User: The target is phosphoribosylglycinamide formyltransferase from Gammaproteobacteria.

Target sequence: MKISFLASHGGSSARAIIDAIRTDKLDAEIGVLITNNRDSNILQWCLDNDIEVHHISAKTHRGEDNADEAIQTVLRDANTDLVVCSGYMKKIGPATLRVYPYKILNIHPALLPKFGGIGMYGDHVHRAVLDAGEKESGATVHYVTDNIDEGPIIKQQIIAVDVDDTIESLRNKVQSCEAELYLSALQDILKDE

Starting nanobody, numbered sequentially: DVQLVESGGGLVQAGGSLGLSCAASGTTIGRAFLGWYRQAPGKQREMVATSNRDGDLYYADSAKGRFTISRDNAKNTVYLQMNSLKPEDTAVYYCNYLRIRRGLKIADYWGQGTQVTVSS

Predicted structure:
């Protein structure tokens, strides 16, 4: 199974998964990484670590539809079987979704279906959890569909919210479990095949 | 030929209970993602409760504590027990079967739906 990646910034989950493949902790092959940001840390990391990387955005390809077609083409040309989103901040387009139905994964820093949808990114999620007085938060690995954060849930990890948690401390707690959760979800997908 | 047949819908007063069932034929439910979704008039279909391939259960916030999804692999049937029903639970309820296997066509099936109406 060949895994390719989409990331906008640091790509911390993508990097952890690539490292797991290279150390034989995950029985998969590395495809390509696609980023929408030329100046992202993930792009430089890919260059430094011999990962084929592509910069594709609406700006580089003169529109969202063209960028979507380019993403789909790059993934297919790499013989991609599964796509892992790691902090990817753009909606997956219909051309890519049509070719990869139930083959695109994402991780969201909340216990979906709560605290998902438009505007629920990064620290906005943790702020919303704290403002709601929630006793639990966590991370969710799910399939990407045309409805943001609403695809079938593959795996979820619960994290306790302490009364004295801040946005920063909650972010760090949730981030600390994301890579292992993603790896566990990928292992389950590979095993059940 | 896979078919999903929902039953158990109907009219119930607020505070009441209904049990929905979804009988599958032409496939087995054991290693599938299973789910109950609902759609009220003029609204998008929304998740109510799901079961992943390992039997872990996930609930929408509106259902948590009131609804229970379960499965009976021997009867090839998935259930939704709905308690403490509210008028805002009024919708058509659909069951979903999703089986994903490497190198095989994705099996994504929906039932025809069963109406649940909760009166005040």
């Amino acid at each position: 199974m060949k895994i390719s990646f989409l990331a906008s910034h640091g790509g911390s989950s993508a990097r952890a998964i690539i490292d797991a493949i290279r150390t034989d902790k995950l029985d998969a092959e590395i495809g390509v990484l696609i980023t929408n940001n030329r100046d992202s840390n993930i792009l430089q990391w890919c260059l430094d670590n011999d990962i084929e990387v592509h910069h594709i955005s609406a700006k580089t390809h003169r529109g969202e539809d063209n960028a979507d077609e380019a993403i789909q083409t790059v993934l297919r040309d790499a013989n991609t079987d599964l796509v892992v989103c790691s902090g990817y901040m753009k909606k997956i387009g219909p051309a890519t979704l049509r070719v990869y139905p139930y083959k695109i994964l994402n991780i969201h820093p909340a216990l979906l279906p709560k605290f998902g949808g438009i505007g629920m990114y990064g620290d906005h999620v943790h702020r919303a959890v704290l403002d709601a007085g929630e006793k639990e938060s966590g991370a969710t690995v799910h399939y990407v569909t045309d409805n943001i954060d609403e695809g079938p849930i593959i795996k979820q990890q619960i994290i306790a919210v302490d009364v004295d948690d801040t946005i920063e401390s909650l972010r760090n707690k949730v981030q600390s479990c994301e890579a292992e959760l993603y790896l566990s979800a990928l292992q389950d997908i590979l095993k059940d095949e | 030929d896979v078919q999903l047949v929902e039953s158990g819908g109907g009219l119930v007063q607020a505070g009441g209970s209904l049990g929905l069932s979804c009988a599958a034929s032409g496939t087995t439910i054991g290693r599938a993602f299973l789910g109950w979704y609902r759609q009220a008039p003029g609204k998008q279909r929304e998740m109510v409760a799901t079961s992943n391939r390992d039997g872990d259960l996930y609930y929408a916030d509106s259902a948590k504590g009131r609804f229970t999804i379960s499965r009976d692999n021997a009867k090839n049937t998935v259930y939704l027990q709905m308690n403490s029903l509210k008028p805002e639970d009024t919708a058509v309820y659909y069951c979903n079967y999703l089986r994903i296997r490497r190198g095989l066509k994705i099996a994504d099936y929906w039932g025809q739906g069963t109406q649940v109406t909760v009166s005040s």

Model: All structures and binding changes here are computed, not measured.

User: In the first trial, might Y58→S/R102→F bind more poorly than the starting design?

Model: Yes, poorer binding is expected. Serine only grazes target I153 and Q156, where the CDR2 tyrosine packed. In CDR3, phenylalanine lies against target M1, D81 and E193 but cannot keep arginine's salt bridge to E193. Either swap could be responsible.

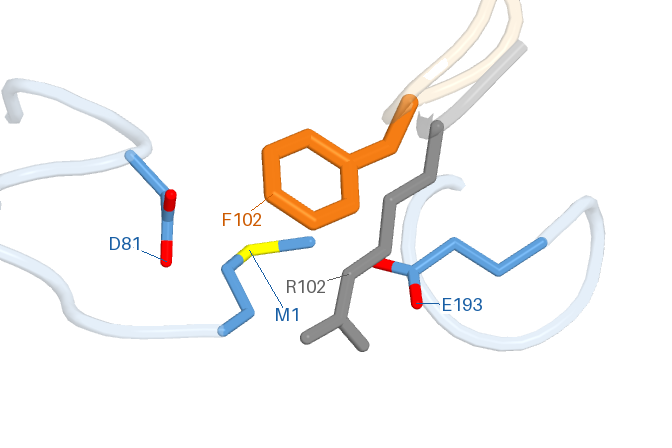
R102→F near target M1, D81 and E193, with the old side chain gray, the new one orange and target residues blue. Each close-up shows one of several predicted models, with close polar atoms joined by dashes; the text counts only contacts that most of the models share.

User: Does L98→M improve or worsen binding?

Model: It worsens predicted binding greatly. This CDR3 methionine keeps leucine's contacts with target Y102 and P152 and adds Y143, but binder R102 loses its salt bridge to target E193. A flexible chain may support the loop less well.

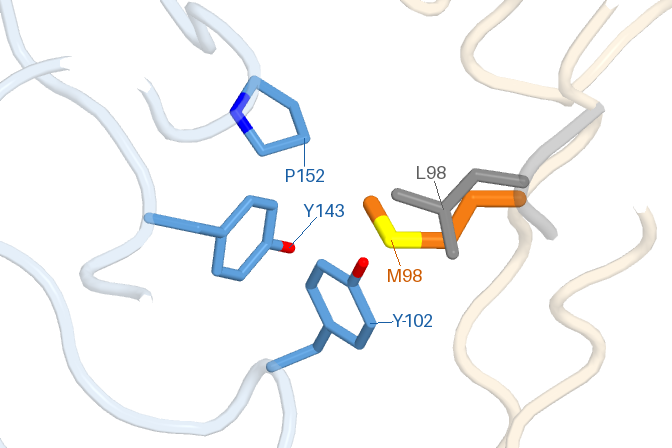
L98→M with target Y102, Y143 and P152.

User: If the design acquires Y58→F alone, which way does binding move?

Model: Upward, in the prediction, so this becomes the working design. The ring still rests on target I153 and Q156, and binder D54 gains a salt bridge to target K155. The hydroxyl seems dispensable beside that greasy isoleucine.

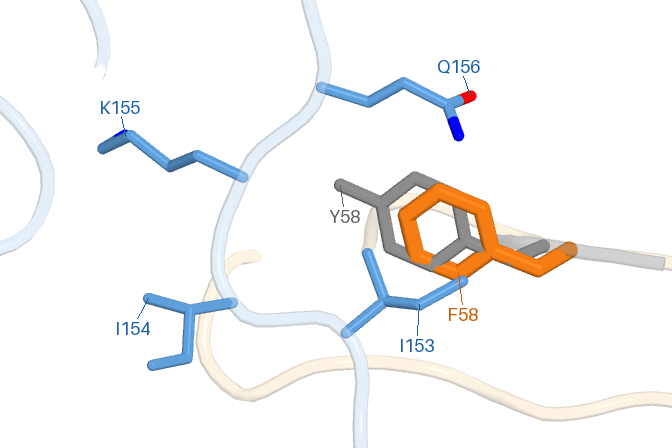
Y58→F with target I153, I154, K155 and Q156.

User: Does F33→Y/D54→V give the target a stronger partner?

Model: No, a weaker one is predicted. The CDR1 tyrosine keeps target Y143 and I154 but loses P152. Valine gives up the salt bridge to target K155 and finds no lasting contact. The two effects cannot be separated here.

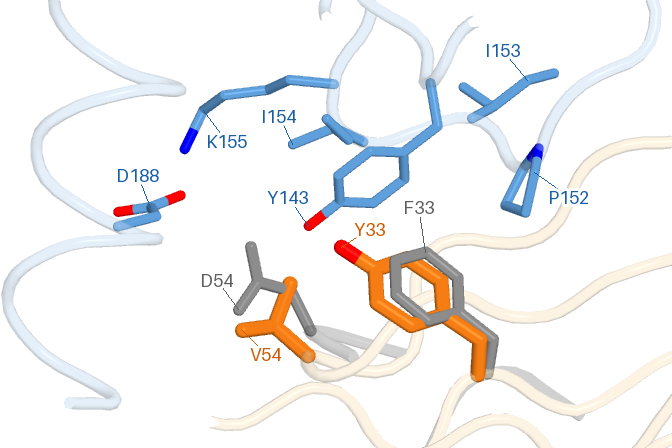
F33→Y/D54→V with target Y143, P152, I154, K155 and D188.

User: Would L98→M/R102→N improve on the working design?

Model: No, a large setback is expected. Methionine again adds target Y143, while asparagine leaves arginine's contact with target M1 and only brushes D192 and E193. Methionine fared very poorly alone, so asparagine's share is unclear.

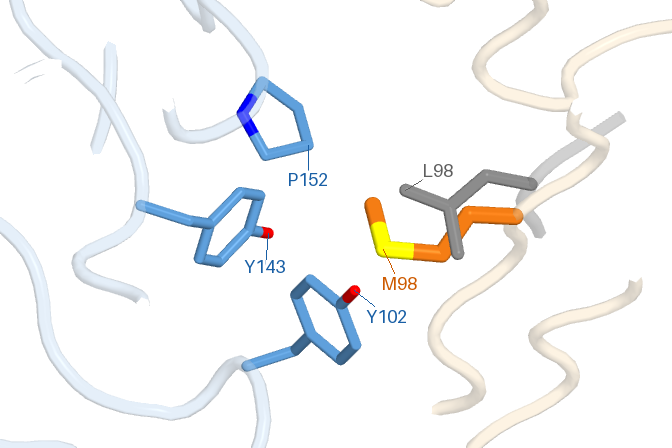
L98→M with target Y102, Y143 and P152.

User: Might Y59→W bind more poorly?

Model: No, predicted binding is similar, and the working design stays. Either ring at this CDR2 position just skims target P113, which probably explains the indifference.

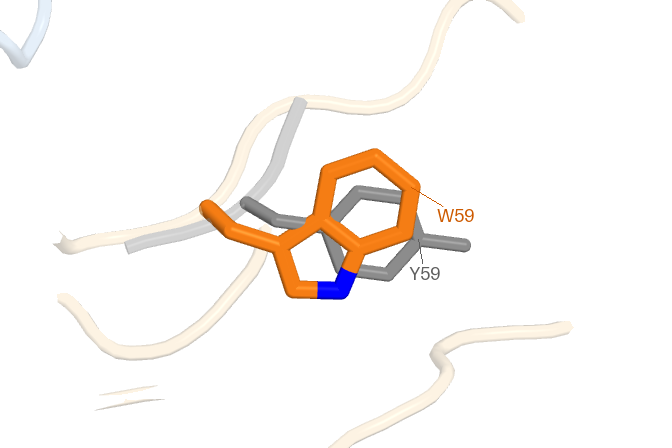
Y59→W, with no target residue close enough to draw.

User: Is D54→R helpful or harmful?

Model: Harmful, the prediction says. Aspartate pairs with target K155 while sitting near the like-charged D188. Arginine reverses this, pairing with D188 and facing K155. Together with the valine variant, that suggests the lysine is the more useful partner.

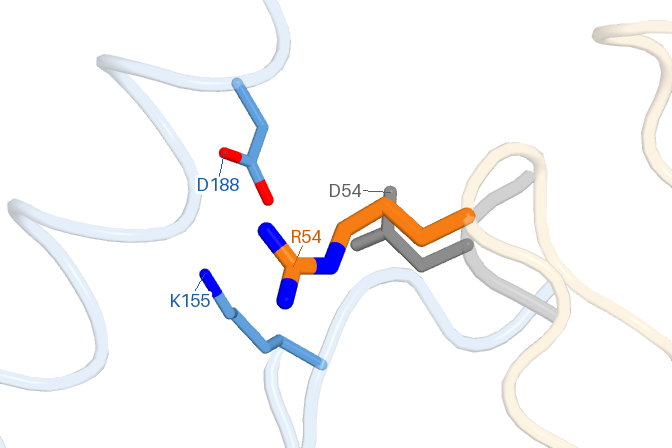
D54→R with target K155 and D188.

User: Where would R53→P/F58→I take binding?

Model: Most likely far downward. Proline removes a salt bridge to target D192 and may distort CDR2. Isoleucine still meets target I153 and Q156, though without a flat ring. Neither swap is isolated.

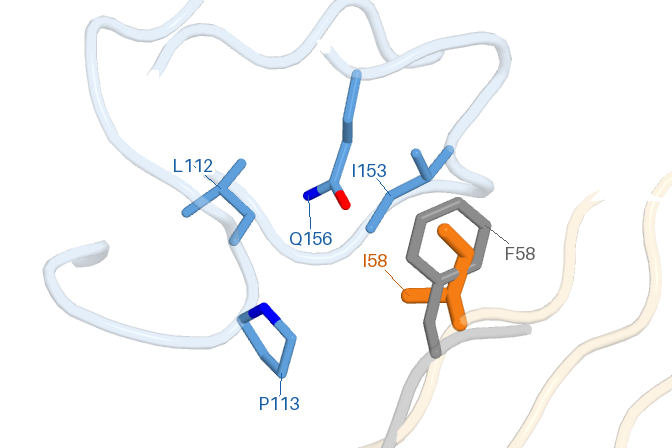
F58→I with target L112, P113, I153 and Q156.

User: Does F33→Y/G103→N make a stronger partner?

Model: No, an equivalent one is predicted, and neither swap is kept. Tyrosine holds target Y143 and P152 but lets go of I154. Asparagine brushes target E193, where the CDR3 glycine had no stable contact, and binder R102 picks up target L190. Small gains and losses may cancel.

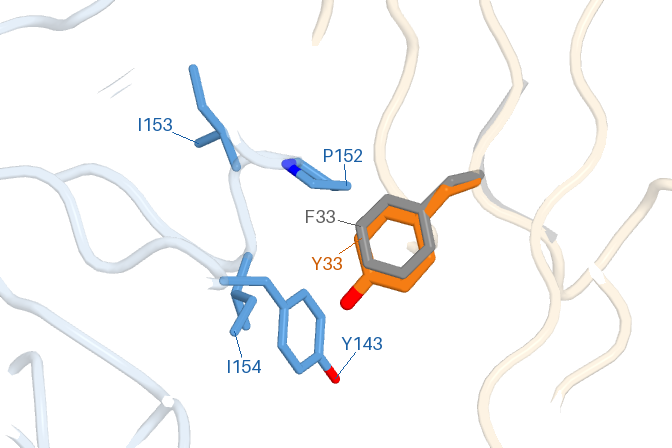
F33→Y with target Y143, P152, I153 and I154.

User: Would K105→P be a step forward?

Model: Yes, a predicted improvement, and it joins the working design. The CDR3 lysine had no lasting contact, whereas proline nestles against target Y102 and K103. The pose shifts: binder L98 reaches target Y143, and binder R102 forms a backbone hydrogen bond with target K191, while binder R53 and R99 lose salt bridges to target D192. Proline plausibly stiffens the loop in a shape that fits.

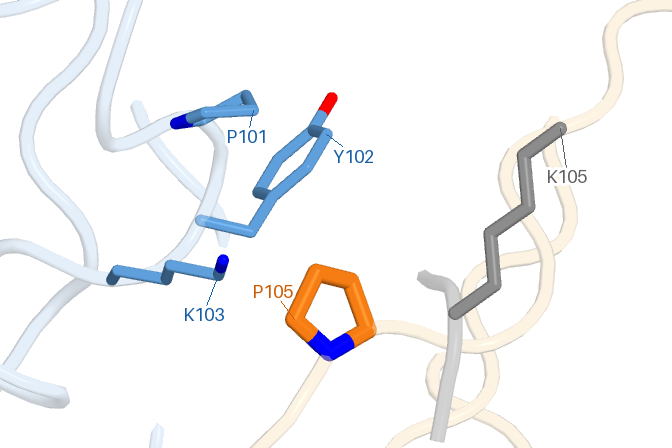
K105→P with target P101, Y102 and K103, the old binder laid onto the new pose.

User: Might F33→Y/D108→E weaken binding?

Model: Yes, far poorer binding is expected. Tyrosine loses target Y143 and keeps I154. The CDR3 glutamate retains aspartate's contact with target Y102 and adds a hydrogen bond, yet binder K64 ends up near the like-charged target K114. The extra bond evidently does not rescue the pair.

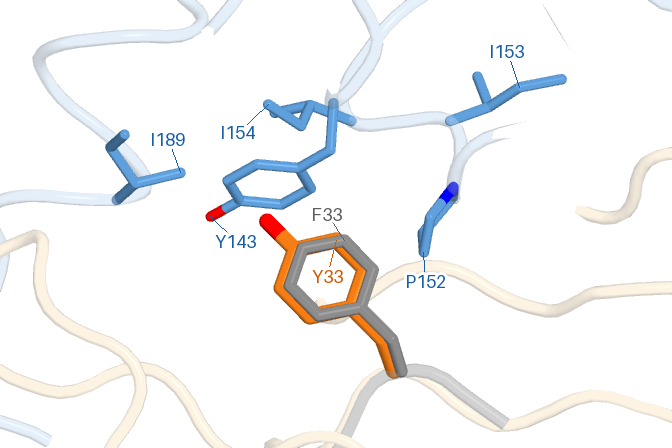
F33→Y with target Y143, P152, I154 and I189.

User: Does F58→I/R102→W raise or lower binding?

Model: It lowers predicted binding sharply. Isoleucine keeps target I153 but loses Q156. Tryptophan settles on target M1 and D81, abandoning arginine's salt bridge to D192 and backbone bond to K191. The pose shifts, and binder G103 loses its backbone bond to target I189, so both loops appear less well anchored.

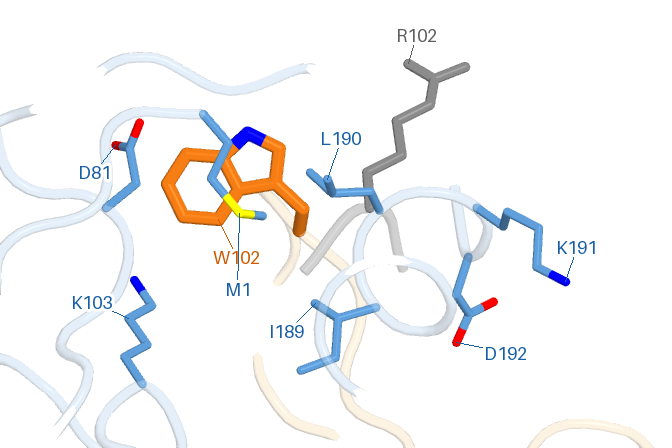
R102→W with target M1, D81, I189, K191 and D192.

User: What if the working design acquires only F33→Y?

Model: Binding most likely falls. The ring trades target I154 for P152, the pose shifts, and binder R102 loses its links to target K191 and D192. With this swap isolated, the inference is that a hydroxyl fits this largely nonpolar patch poorly, although the earlier design tolerated it alongside G103→N.

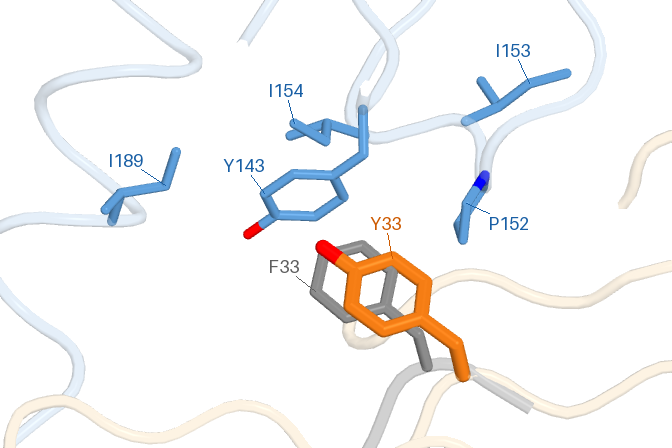
F33→Y with target Y143, P152, I154 and I189.

User: Does N52→V/Y59→F give the target a better partner?

Model: No, a much weaker one is predicted. Valine cannot reproduce the CDR2 asparagine's hydrogen bond to the backbone of target I154, and binder D54 loses target K155. Position 59 still only skims target P113 and tolerated tryptophan, so suspicion falls on valine, without proof.

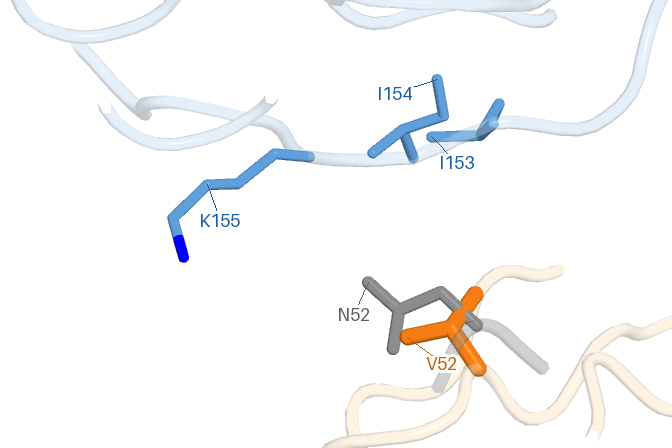
N52→V with target I153, I154 and K155.

User: Would R53→L/L98→F be an advance?

Model: Yes, an improvement is predicted, and both swaps are carried forward. Arginine 53 was by now only grazing the target, and leucine likewise just brushes I189. Phenylalanine covers the same target Y102, Y143 and P152 as leucine 98, and its rigid face may suit those rings. Binder I100 moves from target Y143 to I189, and binder R102 reaches the backbone of target D27. Neither swap can take sole credit.

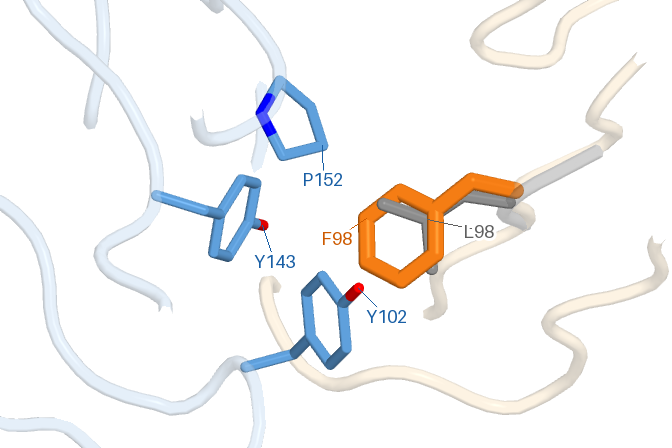
L98→F with target Y102, Y143 and P152.

User: Might I100→T bind more poorly?

Model: No, similar binding is expected, and the working design stays. This CDR3 threonine loses the packing on target I189 and only skims Y143 and D192. Elsewhere, binder D54 and R102 lose salt bridges while binder R31 gains one to target D192, so rearrangement may compensate.

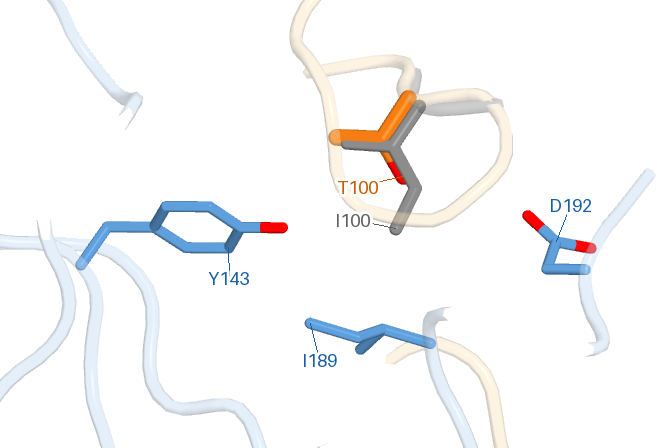
I100→T with target Y143, I189 and D192.

User: Does G103→D/P105→K help or hurt?

Model: It hurts predicted binding badly. Glycine's backbone was hydrogen-bonded to target Y143 and the backbone of I189, and proline lay against target Y102 and K103. Neither replacement holds a contact. Undoing the helpful proline probably contributes, and aspartate may not fit the turn that glycine allows.

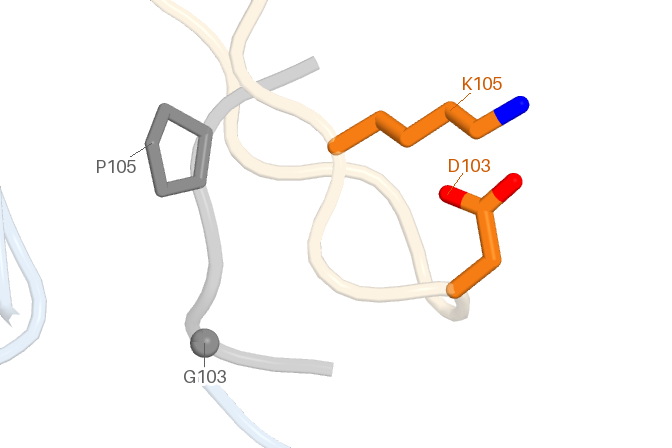
G103→D/P105→K, the old binder laid onto the new pose, with no target residue close enough to draw.

User: Which design is best overall?

Model: The one carrying R53→L/Y58→F/L98→F/K105→P, which is predicted to bind far better than the start, with a confidently modelled interface.

Final sequence: DVQLVESGGGLVQAGGSLGLSCAASGTTIGRAFLGWYRQAPGKQREMVATSNLDGDLFYADSAKGRFTISRDNAKNTVYLQMNSLKPEDTAVYYCNYFRIRRGLPIADYWGQGTQVTVSS

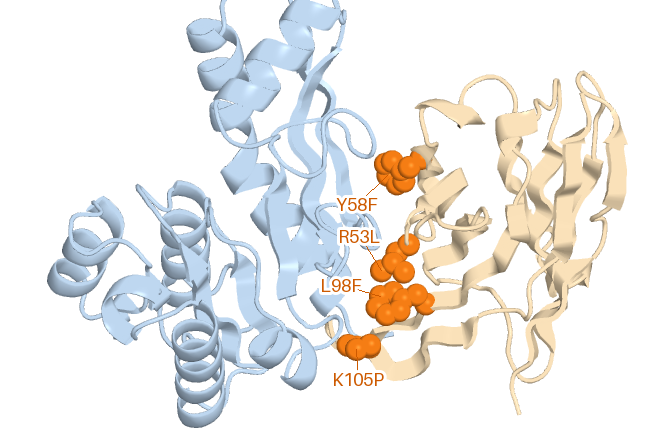
The final complex, with the target pale blue, the binder pale orange and the changed side chains as orange spheres.

User: What does this target want from a binder?

Model: The predictions favor nonpolar rings on its central patch: binder F33 on target Y143, P152 and I154, binder F58 on target I153 and Q156, and binder F98 on target Y102, Y143 and P152, though F98 was only tried with L53. They also favor proline at binder 105 against target Y102 and K103, with glycine at binder 103 bringing the backbone close to target I189.

Polar anchors surround these contacts. Binder N52 bonds to the backbone of target I154, binder D54 pairs with target K155, and binder R102 pairs with target D27 and D192. Binder positions 59 and 100 look more forgiving.

The predictions argue against methionine at binder 98, hydroxyls on the rings at 33 and 58, and charge reversal at 54. Variants that replace binder N52 or R102, or put a non-aromatic residue at 58, also fare worse, although each includes a second swap.